# Side-chain requirements of a minibinder for a bacterial PIN domain protein

The surface covered by the binder on its target, a bacterial PIN domain-containing protein, was largely helical and rich in aspartate and glutamate, with polar and hydrophobic residues among them.

Target sequence: MKIEDYLIQGKKLFLDTAPVIYYVENNPQYQSLVNYVFENLDSGLLSAVTSPITLSECLVYPYRLGLTELKEDFIDLIVSGVNVEFIQIDELIAKQASQLRAKYNLALLDSLQISVAIVAKCDVFLTNDIQLKRVTELPILVLSDFLAGGKNG

The starting design was an 83-residue minibinder: MRPREELTPEDRAGLAEMDKLLRRLFRLGRDDPRAAEILERLKAIVRALGVSREELAARMERHLAGFPESRPFFDEILDEVMR

The two are predicted to dock like this:
């Protein structure tokens, strides 16, 4: 199954940290997959949701190494990106994250990310963390499943 | 440039880089000292991929909405990159 089959026109996707890092930093393994996703986001075929957790995790490395332009590239995309909605974490999201954590034994940050996606009514959750697949509240797309030679046919 | 369905991974990487450079250029502004380097990188991508003037203008329009202070330089940037 190709990622194109899941990301059809009009879909709203939640962007976890890994897809954003892979796109901004030109990750050699995932570049073609994430470039496809972000091309369709930029053109308006897709829309996306990000969170303060996405932002915070992406900015650690740029801050650690003093990479000011990389930091600004992340902010431009995550907070102000074309067809991107940056959603704050409020009481409702926090309570739902606790329920998800209790149900699935997720790391707290993962439960908050999934909770944002559910409250924002995302159609899919895009990540590279295979452990999130046990969540059934929304479709979880794991980037590594779509790599060439990763067939499960 | 190739039709969308015929783009190679290398073509898509070049287009992604162009979009990142356009966002950076419009954030910094045309008069920023770093703009000249960005414009040269954009020219190289446009030549390598055969990007049309129409396609470059469309991509610039998508990103420019977030940076209205760069609007007055739209034609100058487009002309220079397509030189």
């Amino acid at each position: 199954m190709k990622i194109e089959d899941y990301l059809i026109q009009g879909k709203k996707l939640f962007l976890d940290t890994a897809p954003v890092i892979y796109y901004v930093e030109n990750n050699p393994q995932y570049q073609s997959l994430v470039n496809y996703v972000f091309e369709n986001l930029d053109s308006g075929l897709l829309s996306a949701v990000t969170s303060p957790i996405t932002l915070s995790e992406c900015l650690v490395y740029p801050y650690r190494l003093g990479l000011t332009e990389l930091k600004e590239d992340f902010i431009d995309l995550i907070v102000s990106g074309v067809n991107v909605e940056f959603i704050q974490i409020d009481e409702l999201i926090a309570k739902q994250a606790s329920q998800l954590r209790a149900k699935y034994n997720l790391a707290l940050l993962d439960s908050l990310q999934i909770s944002v996606a559910i409250v924002a009514k995302c159609d899919v959750f895009l990540t590279n963390d295979i452990q999130l697949k046990r969540v059934t509240e929304l479709p979880i797309l794991v980037l590594s499943d779509f790599l060439a030679g990763g067939k499960n046919g | 440039m190739r039709p969308r369905e015929e783009l190679t991974p290398e073509d898509r990487a070049g287009l992604a880089e162009m979009d990142k450079l356009l966002r950076r250029l419009f954030r910094l502004g045309r008069d920023d000292p770093r703009a000249a380097e960005i414009l040269e990188r954009l020219k190289a991508i446009v030549r390598a991929l055969g990007v049309s003037r129409e396609e470059l203008a469309a991509r610039m329009e998508r990103h420019l909405a977030g940076f209205p202070e760069s609007r007055p330089f739209f034609d100058e940037i487009l002309d220079e990159v397509m030189r």

Structures and outcomes were computed rather than measured, so every effect on binding should be read as a prediction. Each variant was built on, and compared with, the best design up to that point, termed the reference. All substitutions were in the binder.

## 1. P9L

P9L, in helix 1, ranked lower than the starting design. The proline had only grazed target S32, yet with leucine the complex could not be modelled reliably. So marginal a contact did not explain the loss; proline's rigid backbone may have helped to start the helix.

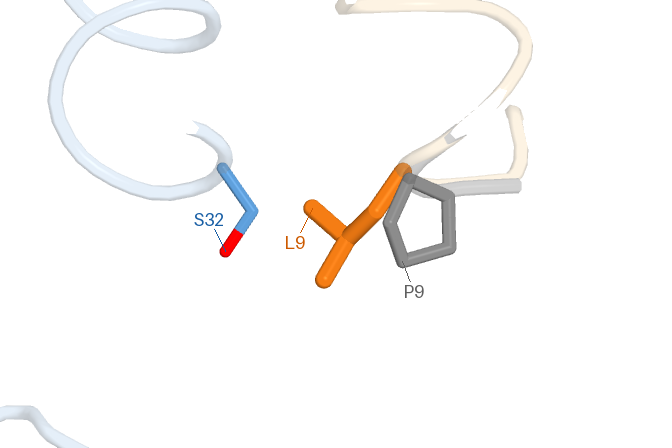
P9L overlaid on the reference pose near target S32, with the old side chain gray, the new one orange and target residues blue. Throughout, dashed lines are the polar contacts of just the one model drawn; the text follows the consensus of the predictions, so the two can differ.

## 2. R4K

The loop substitution R4K left predicted binding about the same and was not retained. Arginine had formed a hydrogen bond with target N40, whereas lysine kept the positive charge but found no lasting partner. That bond therefore appeared to contribute little.

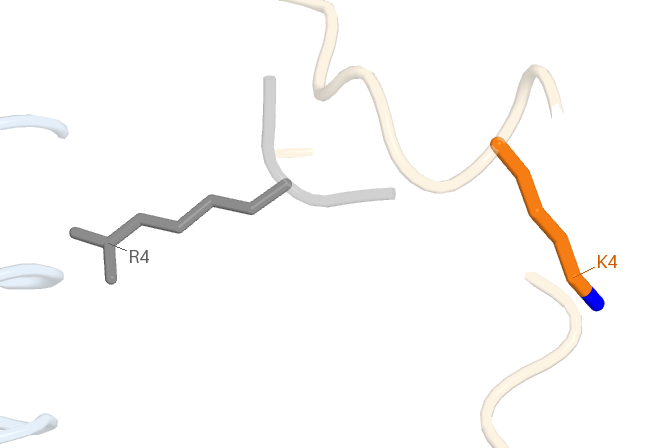
R4K, with the earlier binder overlaid on the new pose and no target residue near enough to draw.

## 3. A13K

A13K was predicted to diminish binding. The helix 1 alanine had lain at the edge of contact with target Q31 and N35, and the lysine variant had no dependable placement. A long, charged side chain may have been hard to accommodate beside these neutral amides.

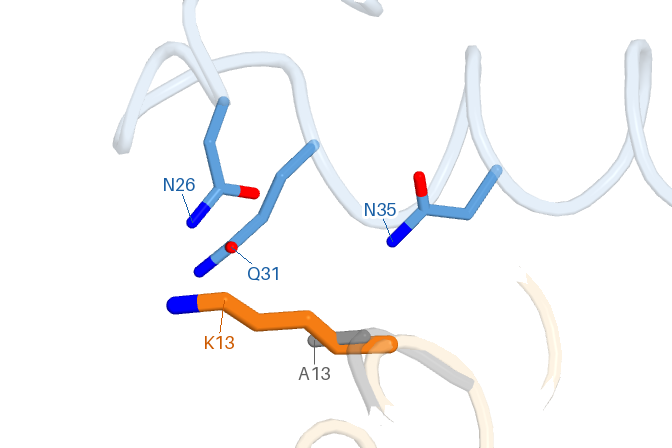
A13K with target N26, Q31 and N35.

## 4. R27V

The R27V variant was expected to be a weaker binder. From helix 1, arginine had rested against target E72 and D76 and formed a salt bridge with the latter. Short, uncharged valine could offer no such pairing, which probably explained why the binding mode became uncertain.

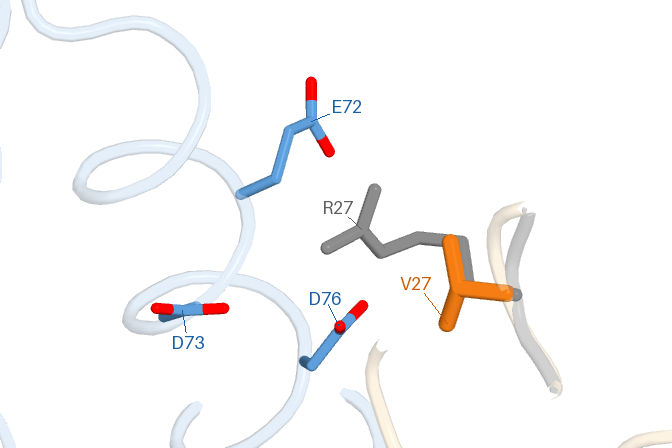
R27V overlaid on the reference pose, with target E72, D73 and D76.

## 5. K20R

K20R, also in helix 1, was predicted to destabilize the complex. Lysine had lain against target Y23 and donated hydrogen bonds to its backbone and to target N26. Arginine preserved the charge but gave no reliable model, suggesting that its broader guanidinium group fitted poorly.

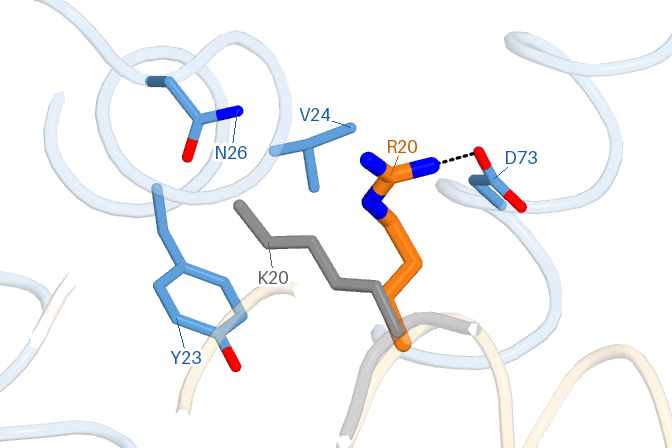
K20R with target Y23, V24, N26 and D73.

## 6. R12Y+D19I

R12Y+D19I, both in helix 1, ranked far higher and became the reference. Where arginine had merely brushed target N35 and Y36, tyrosine packed against both and against E39. The binder's aspartate had sat near the like charges of target E39 and D42, while isoleucine lay against D42 without that conflict.

Elsewhere, binder L15 met target E39, binder R23 hydrogen-bonded to the backbone of target D76, and binder R59 paired with target D42, although binder R62 lost its packing against target S43. Aromatic packing and relief of repulsion were both plausible causes, but neither substitution was tested alone.

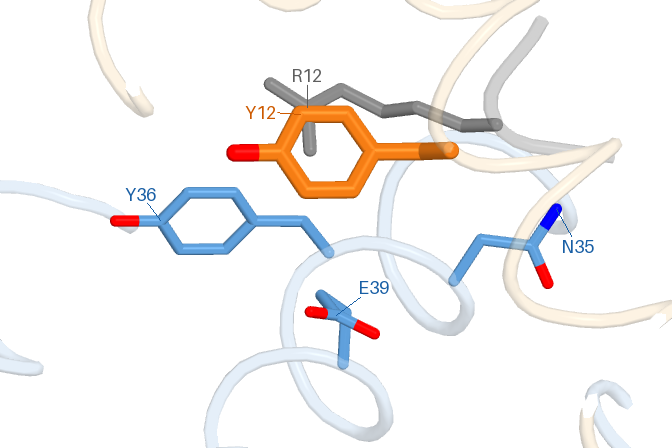
R12Y with target N35, Y36 and E39.

## 7. R4T+K20F

R4T+K20F was expected to reduce affinity sharply. The substitutions removed the arginine bonded to target N40 and the lysine bonded to target Y23 and N26, and no trustworthy pose remained. Phenylalanine's side chain cannot donate such bonds, and the earlier variants made position 20 the likelier cause, though the effects were not separated.

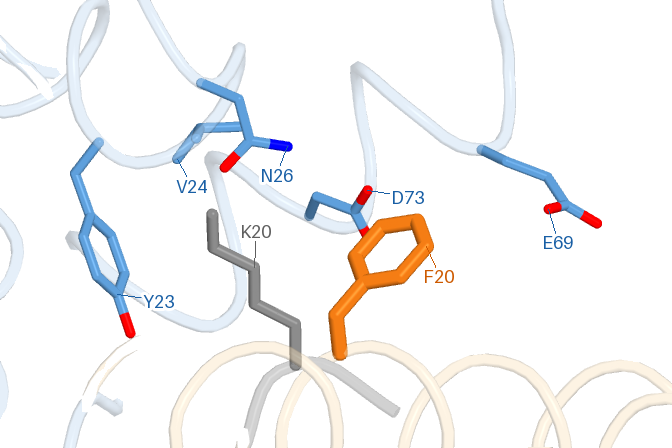
K20F overlaid on the reference pose, with target Y23, V24, N26, E69 and D73.

## 8. R23H

With R23H in helix 1, the design ranked far lower. Arginine had lain along target D76 and hydrogen-bonded to the backbones of target D76 and S80; histidine held no persistent contact. The binder shifted, and its A16, R24 and R27 lost interactions with target N35, D73 and D76, respectively. Shorter and mostly neutral, histidine apparently could not anchor the helix over this acidic patch.

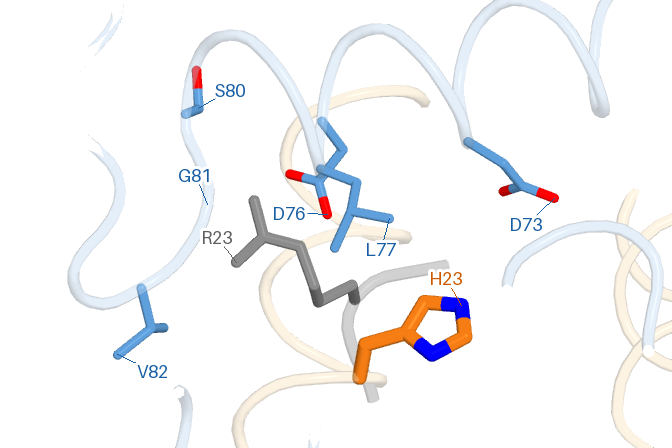
R23H with target D73, D76, L77, S80, G81 and V82.

## 9. R4L+P9L

R4L+P9L was predicted to destabilize the complex greatly. Binder L9 settled against target S32, but L4 did not replace the hydrogen bond to target N40. Binder A16 also parted from target N35, and binder F67 from target D76. P9L had been unfavorable alone and may have contributed again, although R4L could not be excluded.

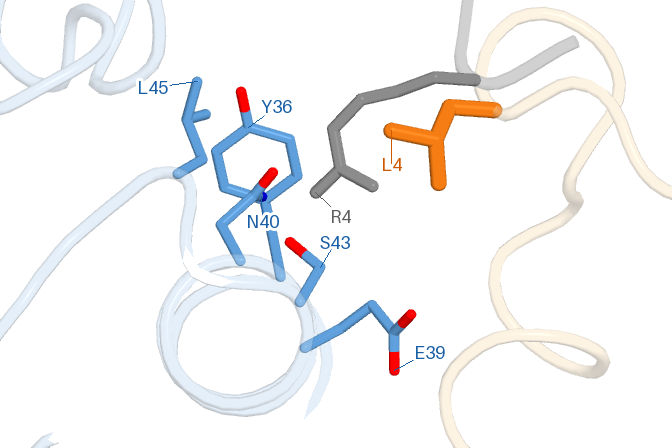
R4L with target Y36, E39, N40, S43 and L45.

## 10. L7R

L7R ranked about level with the reference and was not carried forward. The loop leucine had no stable target contact, while arginine formed a salt bridge with target E39. The cost of desolvating and ordering a flexible side chain may have offset the attraction.

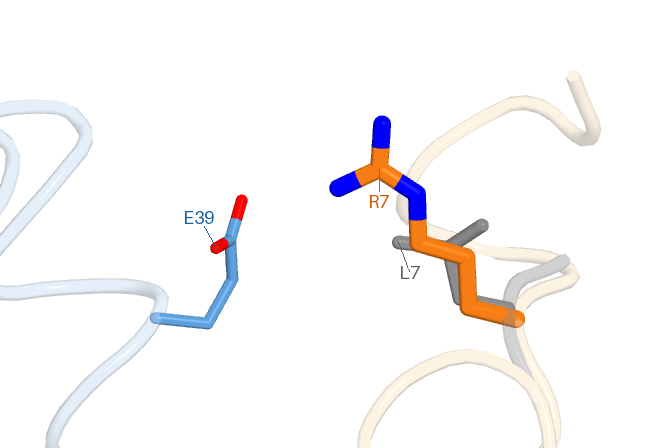
L7R with target E39.

## 11. L15K+R27N

The helix 1 pair L15K+R27N was expected to give a much weaker binder. Leucine had packed against target E39, and arginine had contacted target E72 and formed salt bridges with D73 and D76. The variant could not be positioned with confidence. Losing the charge at position 27 echoed R27V, but the share due to L15K was unresolved.

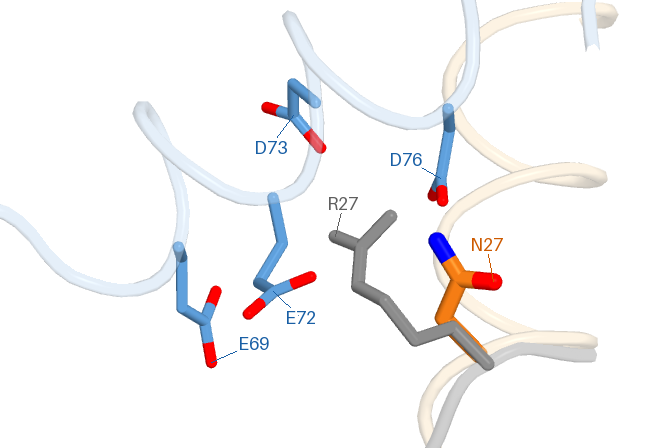
R27N overlaid on the reference pose, with target E69, E72, D73 and D76.

## 12. L15N

L15N alone was predicted to diminish binding severely. With a polar amide replacing the leucine that had rested on target E39, no convincing complex emerged. Leucine probably supplied a nonpolar surface for the glutamate's methylene groups, and asparagine may also have weakened the helix.

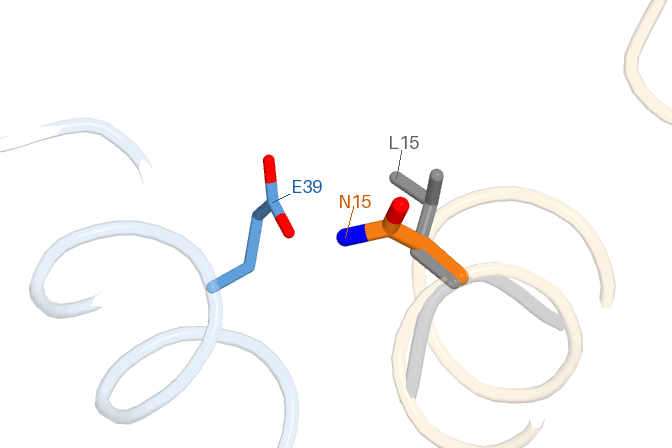
L15N overlaid on the reference pose, with target E39.

## 13. P9K+L15I

P9K+L15I ranked far lower than the reference. Lysine made fuller contact with target S32 than proline had, and isoleucine still met target E39, although binder A16 lost its packing against target N35. These modest changes did not explain so large a drop. Removing the proline or placing a β-branched residue in the helix may have mattered.

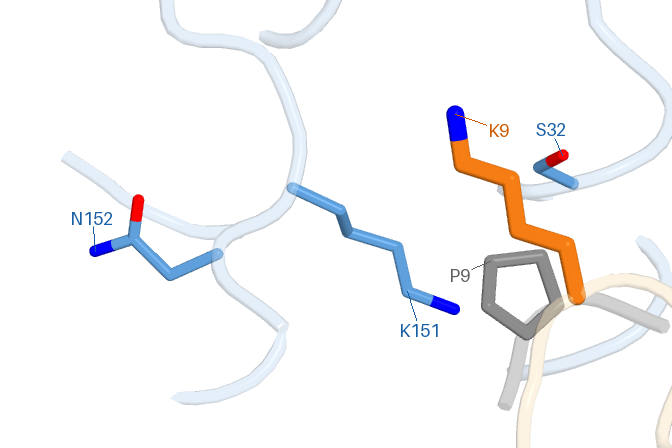
P9K with target S32, K151 and N152.

## 14. I19G

I19G was expected to enhance affinity, and the variant became the reference. Glycine kept only a trace of isoleucine's contact with target D42, but binder R23 gained a salt bridge to D42 and packing against target L77. Binder K20 exchanged its contacts with target Y23 for packing against D73, and binder A16 left target N35. Removing the side chain plausibly made room for R23 without restoring the original aspartate's repulsion.

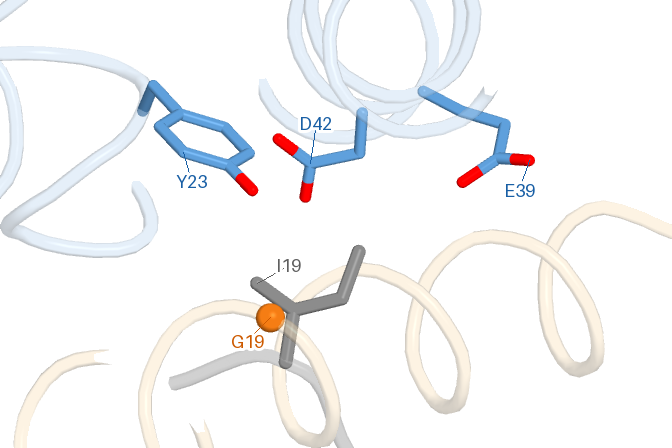
I19G with target Y23, E39 and D42.

## 15. R62G

R62G, in helix 3, was predicted to destabilize the complex markedly. Arginine had hydrogen-bonded to the backbones of target D42 and S43 and lain against target S43 and V82. The glycine variant lacked a well-defined pose, probably because this anchor was gone and perhaps because the helix had become more flexible.

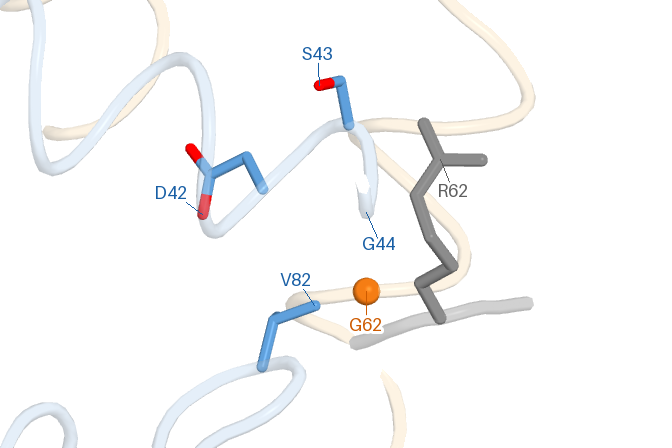
R62G with target D42, S43, G44 and V82.

## 16. F67K

The loop variant F67K was expected to be a far weaker binder. Phenylalanine had covered target D76 and S80, whereas lysine made no sustained contact. Binder A16 gained contacts with target Y23 and N35, and binder R23 bonded to target Y23, but binder K20 left target D73 and binder R27 lost its salt bridge to target E72. Even beside an aspartate, a broad ring seemed more useful than another positive charge.

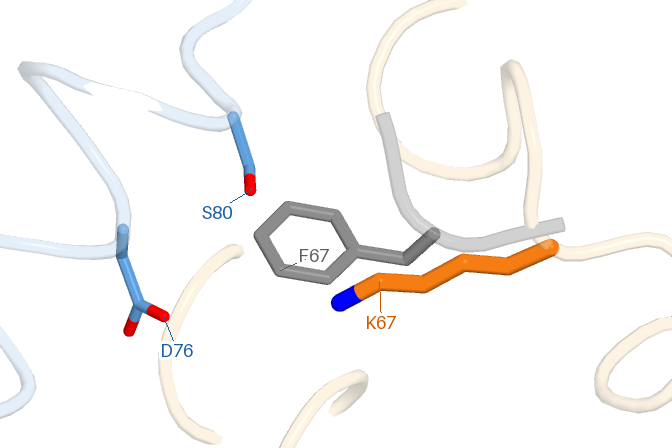
F67K with target D76 and S80.

## The final design and the target's preferences

The best design was variant 14, which carried R12Y+D19G relative to the start, ranked far higher than it and had a confidently predicted interface.

Final sequence: MRPREELTPEDYAGLAEMGKLLRRLFRLGRDDPRAAEILERLKAIVRALGVSREELAARMERHLAGFPESRPFFDEILDEVMR

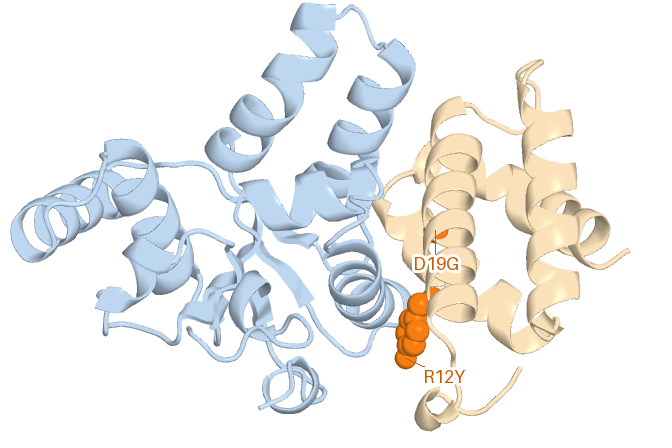
The final complex, with the target pale blue, the binder pale orange and the positions changed by R12Y+D19G as orange spheres.

The predictions favored long, basic side chains facing the target's acidic helices. Binder R23 paired with target D42, binder R24 with target E69 and D73, binder R27 with target E72 and D76, and binder R59 with target E39, although R24 and R59 were never varied. Binder R62 held the target backbone at D42 and S43, and lysine was preferred at binder position 20.

Around these charges, the models favored aromatic or nonpolar packing: binder Y12 against target N35, Y36 and E39, binder L15 against target E39, and binder F67 against target D76 and S80. Binder position 19 fared best as glycine, with neither negative charge nor bulk beside target D42.

The predictions argued against shortening binder R23, R27 or R62, making L15 or F67 polar, replacing P9, or putting lysine at position 13. Extra positive charge brought no predicted gain in the variants that added it, so charge appeared useful only where its placement suited the surface.